# Nanobody mutations against an HMA domain-containing protein

The target was an HMA domain-containing protein from Prolixibacteraceae.

Target sequence: MKTSLLLSLFILIAVACNQKDTKTAPEKAVADIELVYHVEGMTCDHCEMSIQKGVNELEGIAEVQANHEDSTTRVVYNPSVTDPGKIMAAIEKRGYRVVK

Starting nanobody, numbered sequentially along its chain: QVQLQESGGGLVQAGGSLRLSCAASGSNSFIWAIGWYRQAPGKEREQVAGIFGSGIIEYADSVKGRFTISRDNDTVYLQMNSLKPEDTAVYYCAAESLDTAGGLEDIRYWGQGTQVTVSS

Structure prediction before any mutation:
């Protein structure tokens, strides 16, 4: 990355341009996201544990809490690593249905 | 606990068909996957097909298009068509269940296995 070579260009763009040609790494520090899924089919504590185990097998999961009393599964995840579709698939693989 | 009993193995000529059955008994409320593995002599046991959740199905690439897994209540079937000598193995039924007695680990239960031999 040639940061010194870009100083003059940097001035022209009024600084908003951070041309960090980056060594493949770093501009990816993204905050974790919280989602709450509505999940049908949970009738007991074993259902909650099964969902939580399935979701925790994904990379990028900071927290998961399934609650059969209100039919929710709350997930905190790193969006650089995983996504809501993969999380939904993990829940459904355990035998429960995610509704919109 | 979960008990699994396989049946339907045997000797068949290449190009032939067999249908394996796996009868499951015990508590099904804790089982979240059930399916088939196989092990040829001197090889590691490999997954062949599985049913996950209420209906998600997965196959090993080596059997796609030839094998079909299905479920009828407490019995899981593997229809094996276009059999090849390479399919010769002991076939095991397996079920995945959540361990309720410990650290919330998944436990895999195994049947005793049924031999499938495909002759050329």
């Amino acid at each position: 990355m040639k940061t010194s070579l870009l100083l003059s260009l940097f001035i022209l763009i009024a600084v908003a341009c951070n041309q960090k040609d980056t060594k493949t790494a770093p501009e990816k520090a993204v905050a974790d996201i919280e989602l709450v899924y509505h999940v049908e089919g949970m009738t007991c504590d074993h259902c909650e544990m099964s969902i939580q185990k399935g979701v925790n097998e994904l990379e990028g999961i900071a927290e998961v809490q399934a609650n059969h009393e209100d039919s929710t599964t709350r997930v905190v995840y790193n969006p650089s690593v995983t996504d809501p579709g993969k999380i939904m698939a993990a829940i459904e693989k355990r035998g429960y249905r995610v509704v919109k | 606990q979960v008990q699994l009993q396989e049946s339907g193995g045997g000797l068949v000529q290449a190009g032939g068909s067999l249908r394996l059955s796996c009868a499951a008994s015990g508590s099904n409320s804790f089982i979240w996957a059930i399916g088939w593995y196989r092990q040829a002599p001197g090889k590691e046991r490999e997954q062949v097909a599985g049913i996950f959740g209420s209906g998600i199905i997965e196959y090993a690439d080596s059997v796609k298009g030839r094998f079909t897994i299905s479920r009828d209540n407490d019995t899981v079937y593997l229809q094996m068509n276009s059999l090849k000598p390479e399919d010769t193995a002991v076939y095991y039924c397996a079920a995945e269940s959540l361990d309720t007695a410990g650290g919330l680990e998944d436990i895999r239960y195994w049947g005793q296995g049924t031999q499938v031999t495909v002759s050329s």

All structures and outcomes here were computed predictions, not experimental measurements.

## Design 1: p.Arg108Asp

Binder Arg108, in CDR3, had no stable contact with the target. The prediction was that recognition would deteriorate should p.Arg108Asp be made. The variant could not be placed reliably, and the contacts did not explain why.

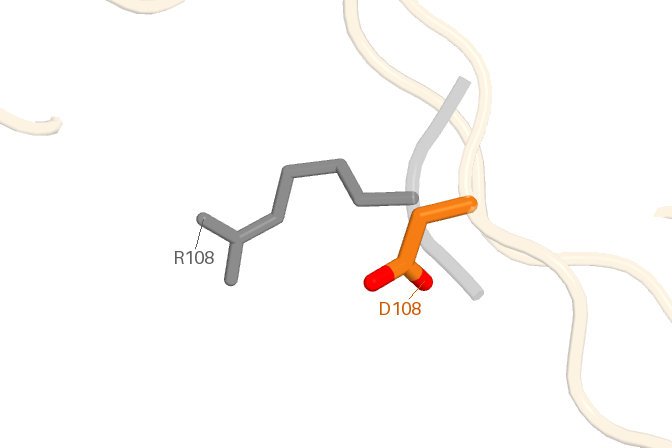
The p.Arg108Asp site, with no target residue near enough to draw; close-ups show old side chains gray, new ones orange and target residues blue. Throughout, dashed lines are the polar contacts of just the one model drawn; the text follows the consensus of the predictions, so the two can differ.

## Design 2: p.Thr100Ser

Binder Thr100, in CDR3, rested against target His46. Against the running best, p.Thr100Ser was predicted to be equivalent and was not kept. Serine only grazed His46, while binder Leu104 gained a backbone hydrogen bond to target Lys53. Threonine's methyl group apparently contributed little.

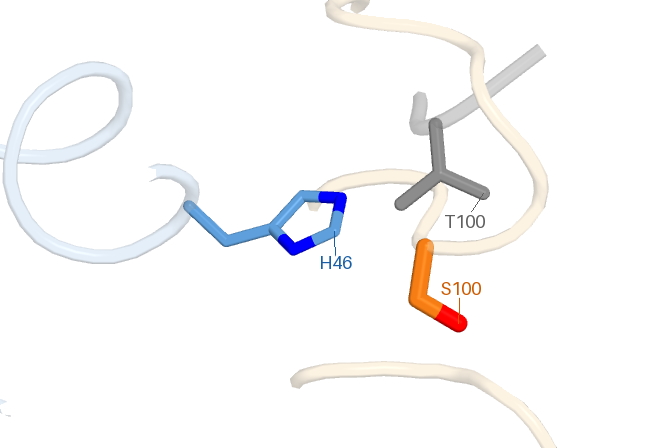
The p.Thr100Ser mutation beside target His46.

## Design 3: p.Gly53Arg

Binder Gly53, in CDR2, formed a backbone-to-backbone hydrogen bond with target Lys93. The computed effect of p.Gly53Arg on binding was null, so glycine stayed. Arginine lay against target Gly95 instead, and binder Phe30, Ser54 and Leu98 gained contacts with target Cys47, Glu92 and His46, respectively. These gains may have offset the lost bond.

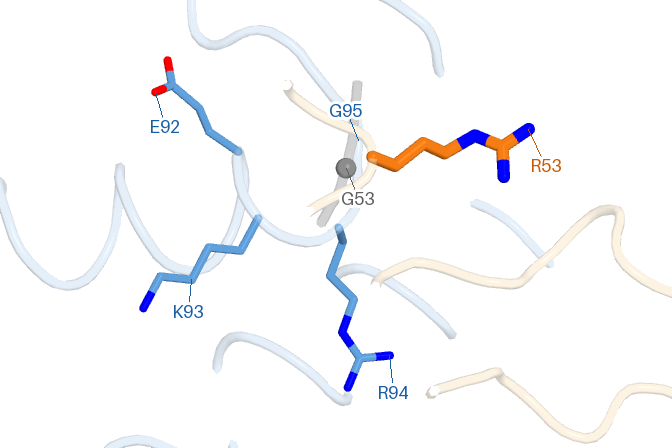
The p.Gly53Arg mutation with target Glu92, Lys93, Arg94 and Gly95.

## Design 4: p.Phe30Asn and p.Asp106Leu

Binder Phe30, in CDR1, touched target His46. Binder Asp106, in CDR3, formed a salt bridge with target Arg94, contacted Lys53 and sat near the like-charged Glu57. For this pair, predicted binding was lower, and the pair was dropped. No dependable arrangement emerged. Losing either the aromatic ring or the salt bridge could have been responsible.

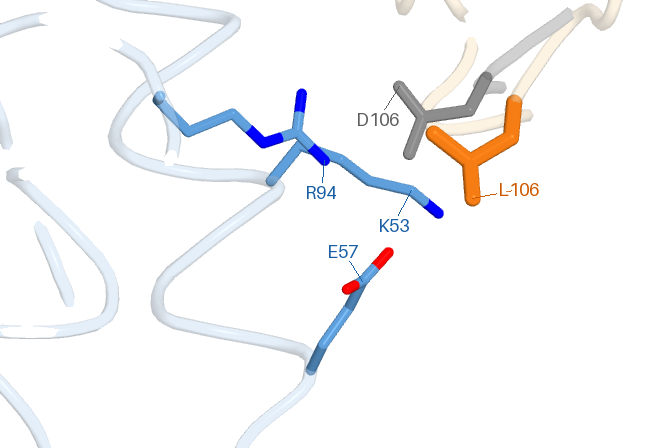
The p.Asp106Leu mutation with target Lys53, Glu57 and Arg94.

## Design 5: p.Ser54Asp and p.Leu104Ile

Binder Ser54, in CDR2, brushed target Gly95, and binder Leu104, in CDR3, leaned on target Met49. When both mutations entered the running best, modelled binding was weakened, so neither was retained. The variant's placement was uncertain. Aspartate may have brought charge too near target backbone oxygens, or isoleucine's branching may have fitted Met49 poorly.

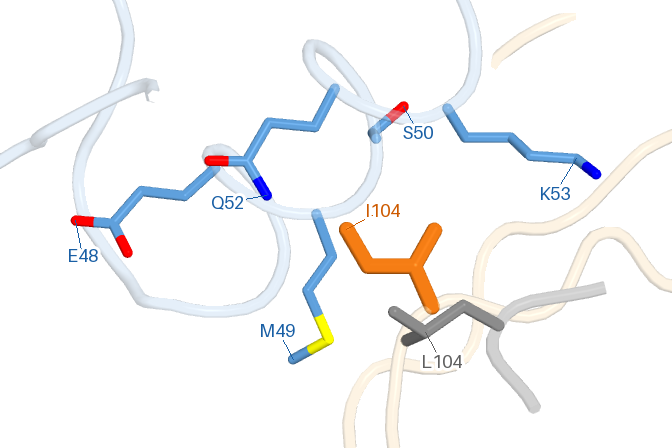
The p.Leu104Ile mutation near target Met49, Ser50 and Lys53.

## Design 6: p.Thr100Leu

This mutation replaced binder Thr100, the neighbor of target His46, with a larger hydrophobic residue. The variant's affinity was estimated to be close to that of the running best, which remained the starting nanobody. Leucine also rested on His46. Together with the serine result, this suggested a tolerant position.

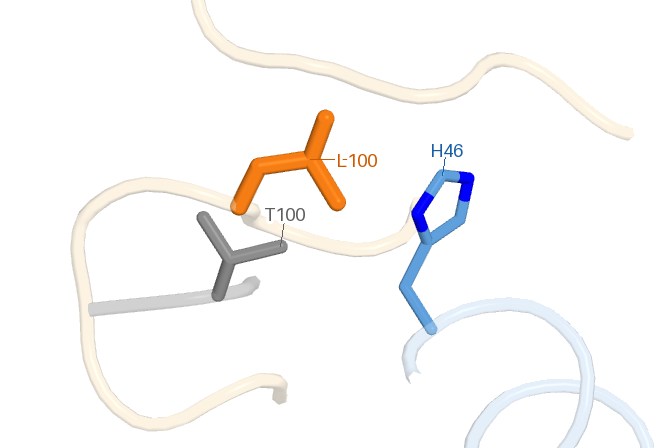
The p.Thr100Leu mutation beside target His46.

## Design 7: p.Ser97Ala and p.Thr100Leu

Binder Ser97, in CDR3, had no lasting target contact, while Thr100 touched target His46. Should both mutations be made, the prediction ran, recognition would improve. This design became the running best.

Ala97 made no steady contact either, and Leu100 stayed on His46. Binder Leu98 also reached His46, and binder Ser54 settled against target Glu92, hydrogen bonding to its backbone. Since leucine alone had been neutral, alanine appeared to make the difference, perhaps by adjusting CDR3's shape. Whether it needed Leu100 was untested.

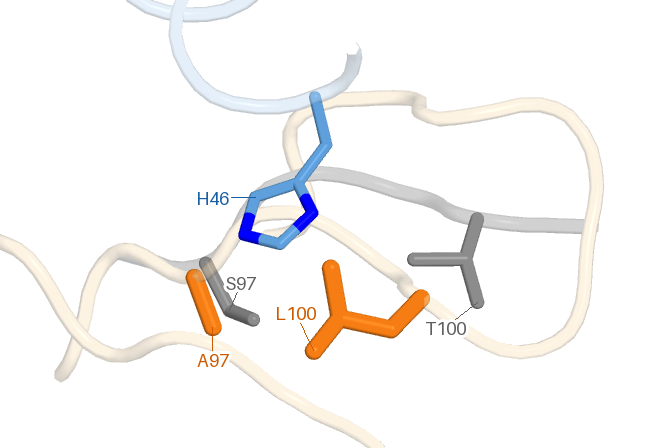
The p.Ser97Ala and p.Thr100Leu mutations with target His46.

## Design 8: p.Leu98Trp

Binder Leu98, in CDR3, lay against target His46 and Lys53. Compared with the running best, p.Leu98Trp was predicted to be far weaker and was discarded. The model found no convincing complex. Tryptophan was probably too bulky for the space leucine filled against this helix.

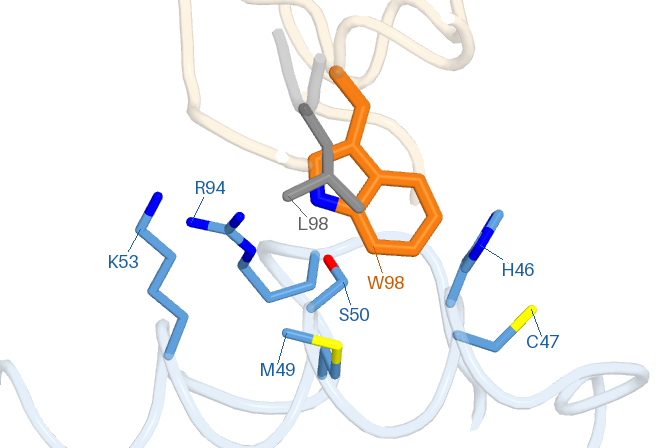
The p.Leu98Trp mutation near target His46, Met49, Ser50 and Lys53.

## Design 9: p.Trp32Glu and p.Phe52Glu

Binder Trp32, in CDR1, contacted target Arg94, and binder Phe52, in CDR2, contacted target Lys93. The pair's computed effect on binding was strongly unfavorable, so both rings stayed. No reliable binding geometry was found. Although glutamate complements basic residues in charge, it probably could not replace the broad surfaces that aromatic rings offer their long side chains.

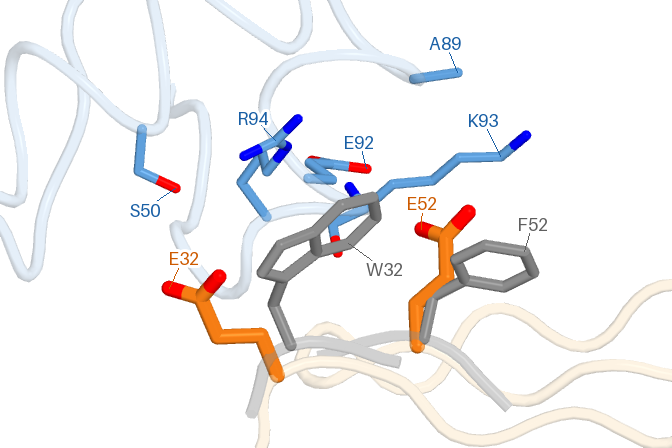
The p.Trp32Glu and p.Phe52Glu mutations near target Glu92, Lys93 and Arg94.

## Design 10: p.Asp106Pro

Binder Asp106 paired with target Arg94, close to target Glu57. For p.Asp106Pro, predicted binding was much lower, and aspartate was retained. The variant could not be positioned with confidence. Proline removed the salt-bridging group and may also have strained the loop. As in design 4, relieving repulsion from Glu57 did not appear to compensate.

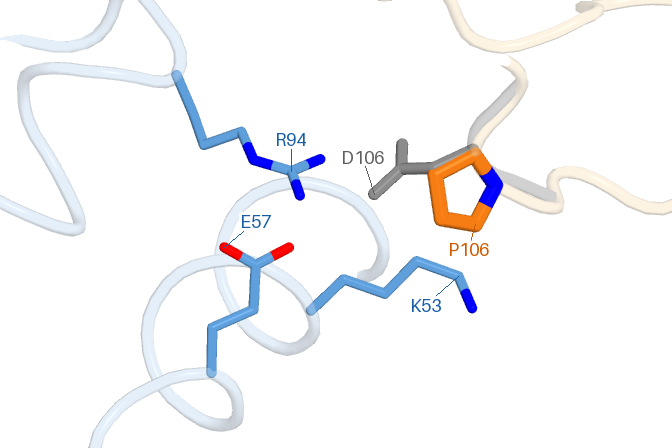
The p.Asp106Pro mutation with target Lys53, Glu57 and Arg94.

## Design 11: p.Glu58Lys

Binder Glu58, in CDR2, formed a salt bridge with target Lys93. When p.Glu58Lys was introduced, modelled binding was greatly improved, making this the running best.

Lys58 held no steady target contact, and the nanobody shifted. Binder Phe52 moved from target Lys93 to Arg94, and binder Phe30 gained contacts with target His46 and Cys47. The hydrogen bonds from binder Gly53 and Ser54 to the backbone of target Lys93 and Glu92 disappeared. The old salt bridge may have tethered the nanobody in a less favorable position.

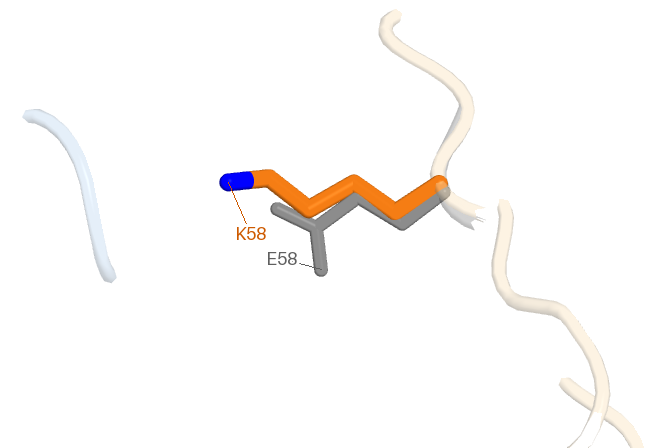
The p.Glu58Lys site, with no target residue near enough to draw.

## Design 12: p.Leu98Val and p.Leu100Ala

Binder Leu98 now touched target Met49 and Lys53, while binder Leu100 touched target His46. This variant's affinity was estimated to be far lower than that of the running best, and both leucines stayed. Its position on the target was unresolved. Shortening both side chains probably removed hydrophobic contact. Position 100's earlier tolerance made valine the likelier cause, though neither mutation was isolated.

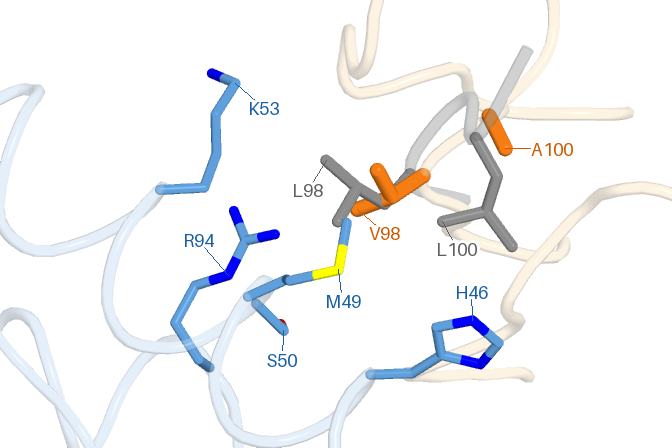
The p.Leu98Val and p.Leu100Ala mutations near target His46, Met49 and Lys53.

## Design 13: p.Phe30Asn and p.Ile56Tyr

Binder Phe30 covered target His46, Cys47 and Ser50, and binder Ile56, in CDR2, met target Tyr96. Recognition was expected to deteriorate sharply should both mutations be made, so neither was adopted. No trustworthy complex resulted. Asparagine probably could not cover the ring's patch, and tyrosine may have crowded target Tyr96. Both designs containing Asn30 fared worse, but each carried another mutation.

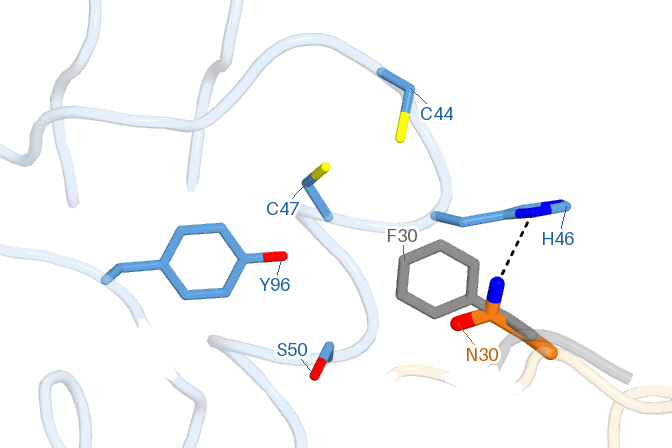
The p.Phe30Asn mutation near target Cys44, His46, Cys47 and Ser50.

## Design 14: p.Gly53His

Since the shift, binder Gly53 had lacked a stable target contact. Against the running best, p.Gly53His was predicted to be far stronger, and it was carried forward. Histidine lightly touched target Thr43, Cys44, Cys47 and Tyr96, and binder Phe30 extended its contact to Cys44.

The compact ring may have filled a gap beside the cysteines, though such light contacts only partly explained so large a gain. Arginine had been neutral here, but in the earlier pose, where glycine still had a hydrogen bond to lose.

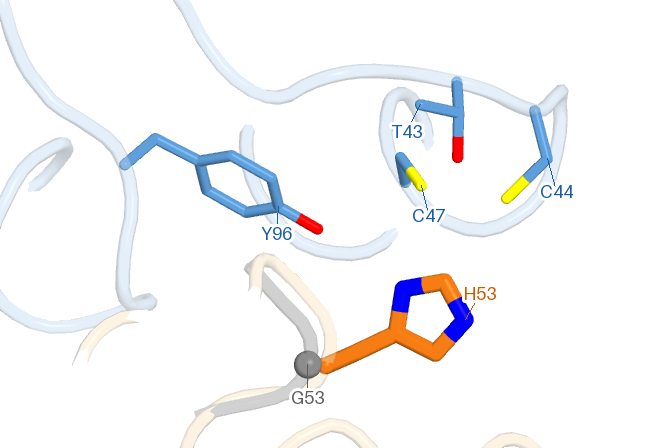
The p.Gly53His mutation with target Thr43, Cys44, Cys47 and Tyr96.

## Design 15: p.Leu98Lys and p.Leu104Glu

Binder Leu98 and Leu104 both contacted target Met49, and Leu98 also touched target Lys53. The computed effect of these mutations on binding was strongly unfavorable, and they were set aside. The model could not settle on a complex. Charged groups were probably costly to bury against methionine, and binder Lys98 may also have been repelled by Lys53.

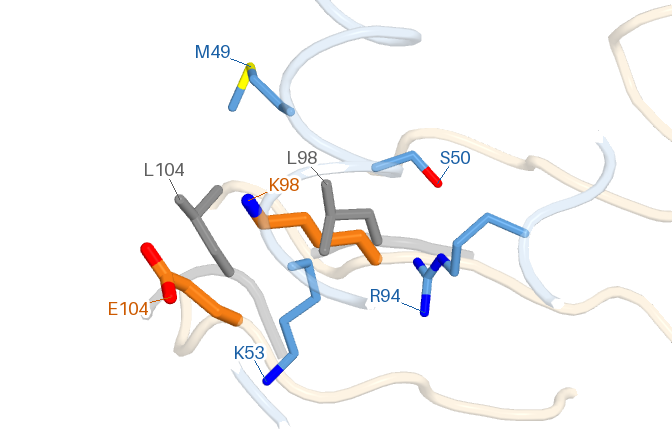
The p.Leu98Lys and p.Leu104Glu mutations near target Met49, Ser50, Lys53 and Arg94.

## Design 16: p.Phe52Trp and p.Leu100Thr

Binder Phe52 lay against target Arg94 and Gly95, and binder Leu100 against target His46. For this pair, predicted binding was much lower, leaving the running best unchanged.

Trp52 kept Gly95 and hydrogen bonded to the backbone of target Lys93, but no longer rested on Arg94. Binder Ile56 slid from target Tyr96 to Gly95, while Thr100 still touched His46. The larger ring may have displaced CDR2, although a cost from threonine could not be excluded.

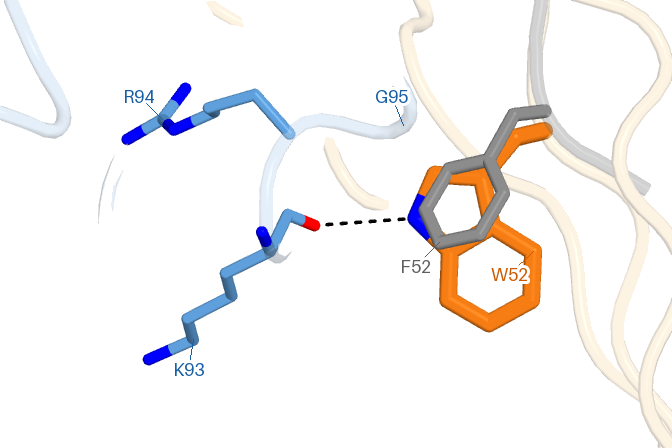
The p.Phe52Trp mutation with target Lys93, Arg94 and Gly95.

## The resulting nanobody

Design 14 was the overall best, carrying p.Gly53His, p.Glu58Lys, p.Ser97Ala and p.Thr100Leu. Its predicted binding was far better than the starting nanobody's, and its interface was modelled with confidence.

Final sequence: QVQLQESGGGLVQAGGSLRLSCAASGSNSFIWAIGWYRQAPGKEREQVAGIFHSGIIKYADSVKGRFTISRDNDTVYLQMNSLKPEDTAVYYCAAEALDLAGGLEDIRYWGQGTQVTVSS

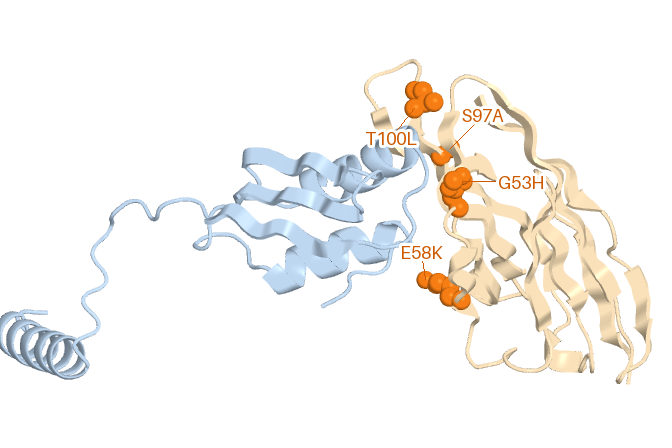
The final complex, with the target pale blue, the binder pale orange and side chains differing from the start as orange spheres.

## What this target wants from a binder

The predictions favored hydrophobic coverage of the target helix bearing His46, Met49 and Lys53. Binder Leu98 and Leu104 shared Met49, the more tolerant position 100 met His46, and Phe30 spanned target Cys44, His46, Cys47 and Ser50, with binder His53 close to the cysteines.

Around target Arg94, they favored aromatic binder residues Trp32 and Phe52 and a salt bridge from Asp106. Binder Ser54 hydrogen bonded to the backbone of target Gly95 and joined Ile56 against target Tyr96. Binder Lys58 and Ala97 seemed to help indirectly.

The predictions argued against resizing binder Leu98, charging the hydrophobic contacts, removing the aromatic rings or Asp106, and placing aspartate at 108, although much of this evidence came from paired mutations. They also disfavored binder Glu58, despite its salt bridge to target Lys93.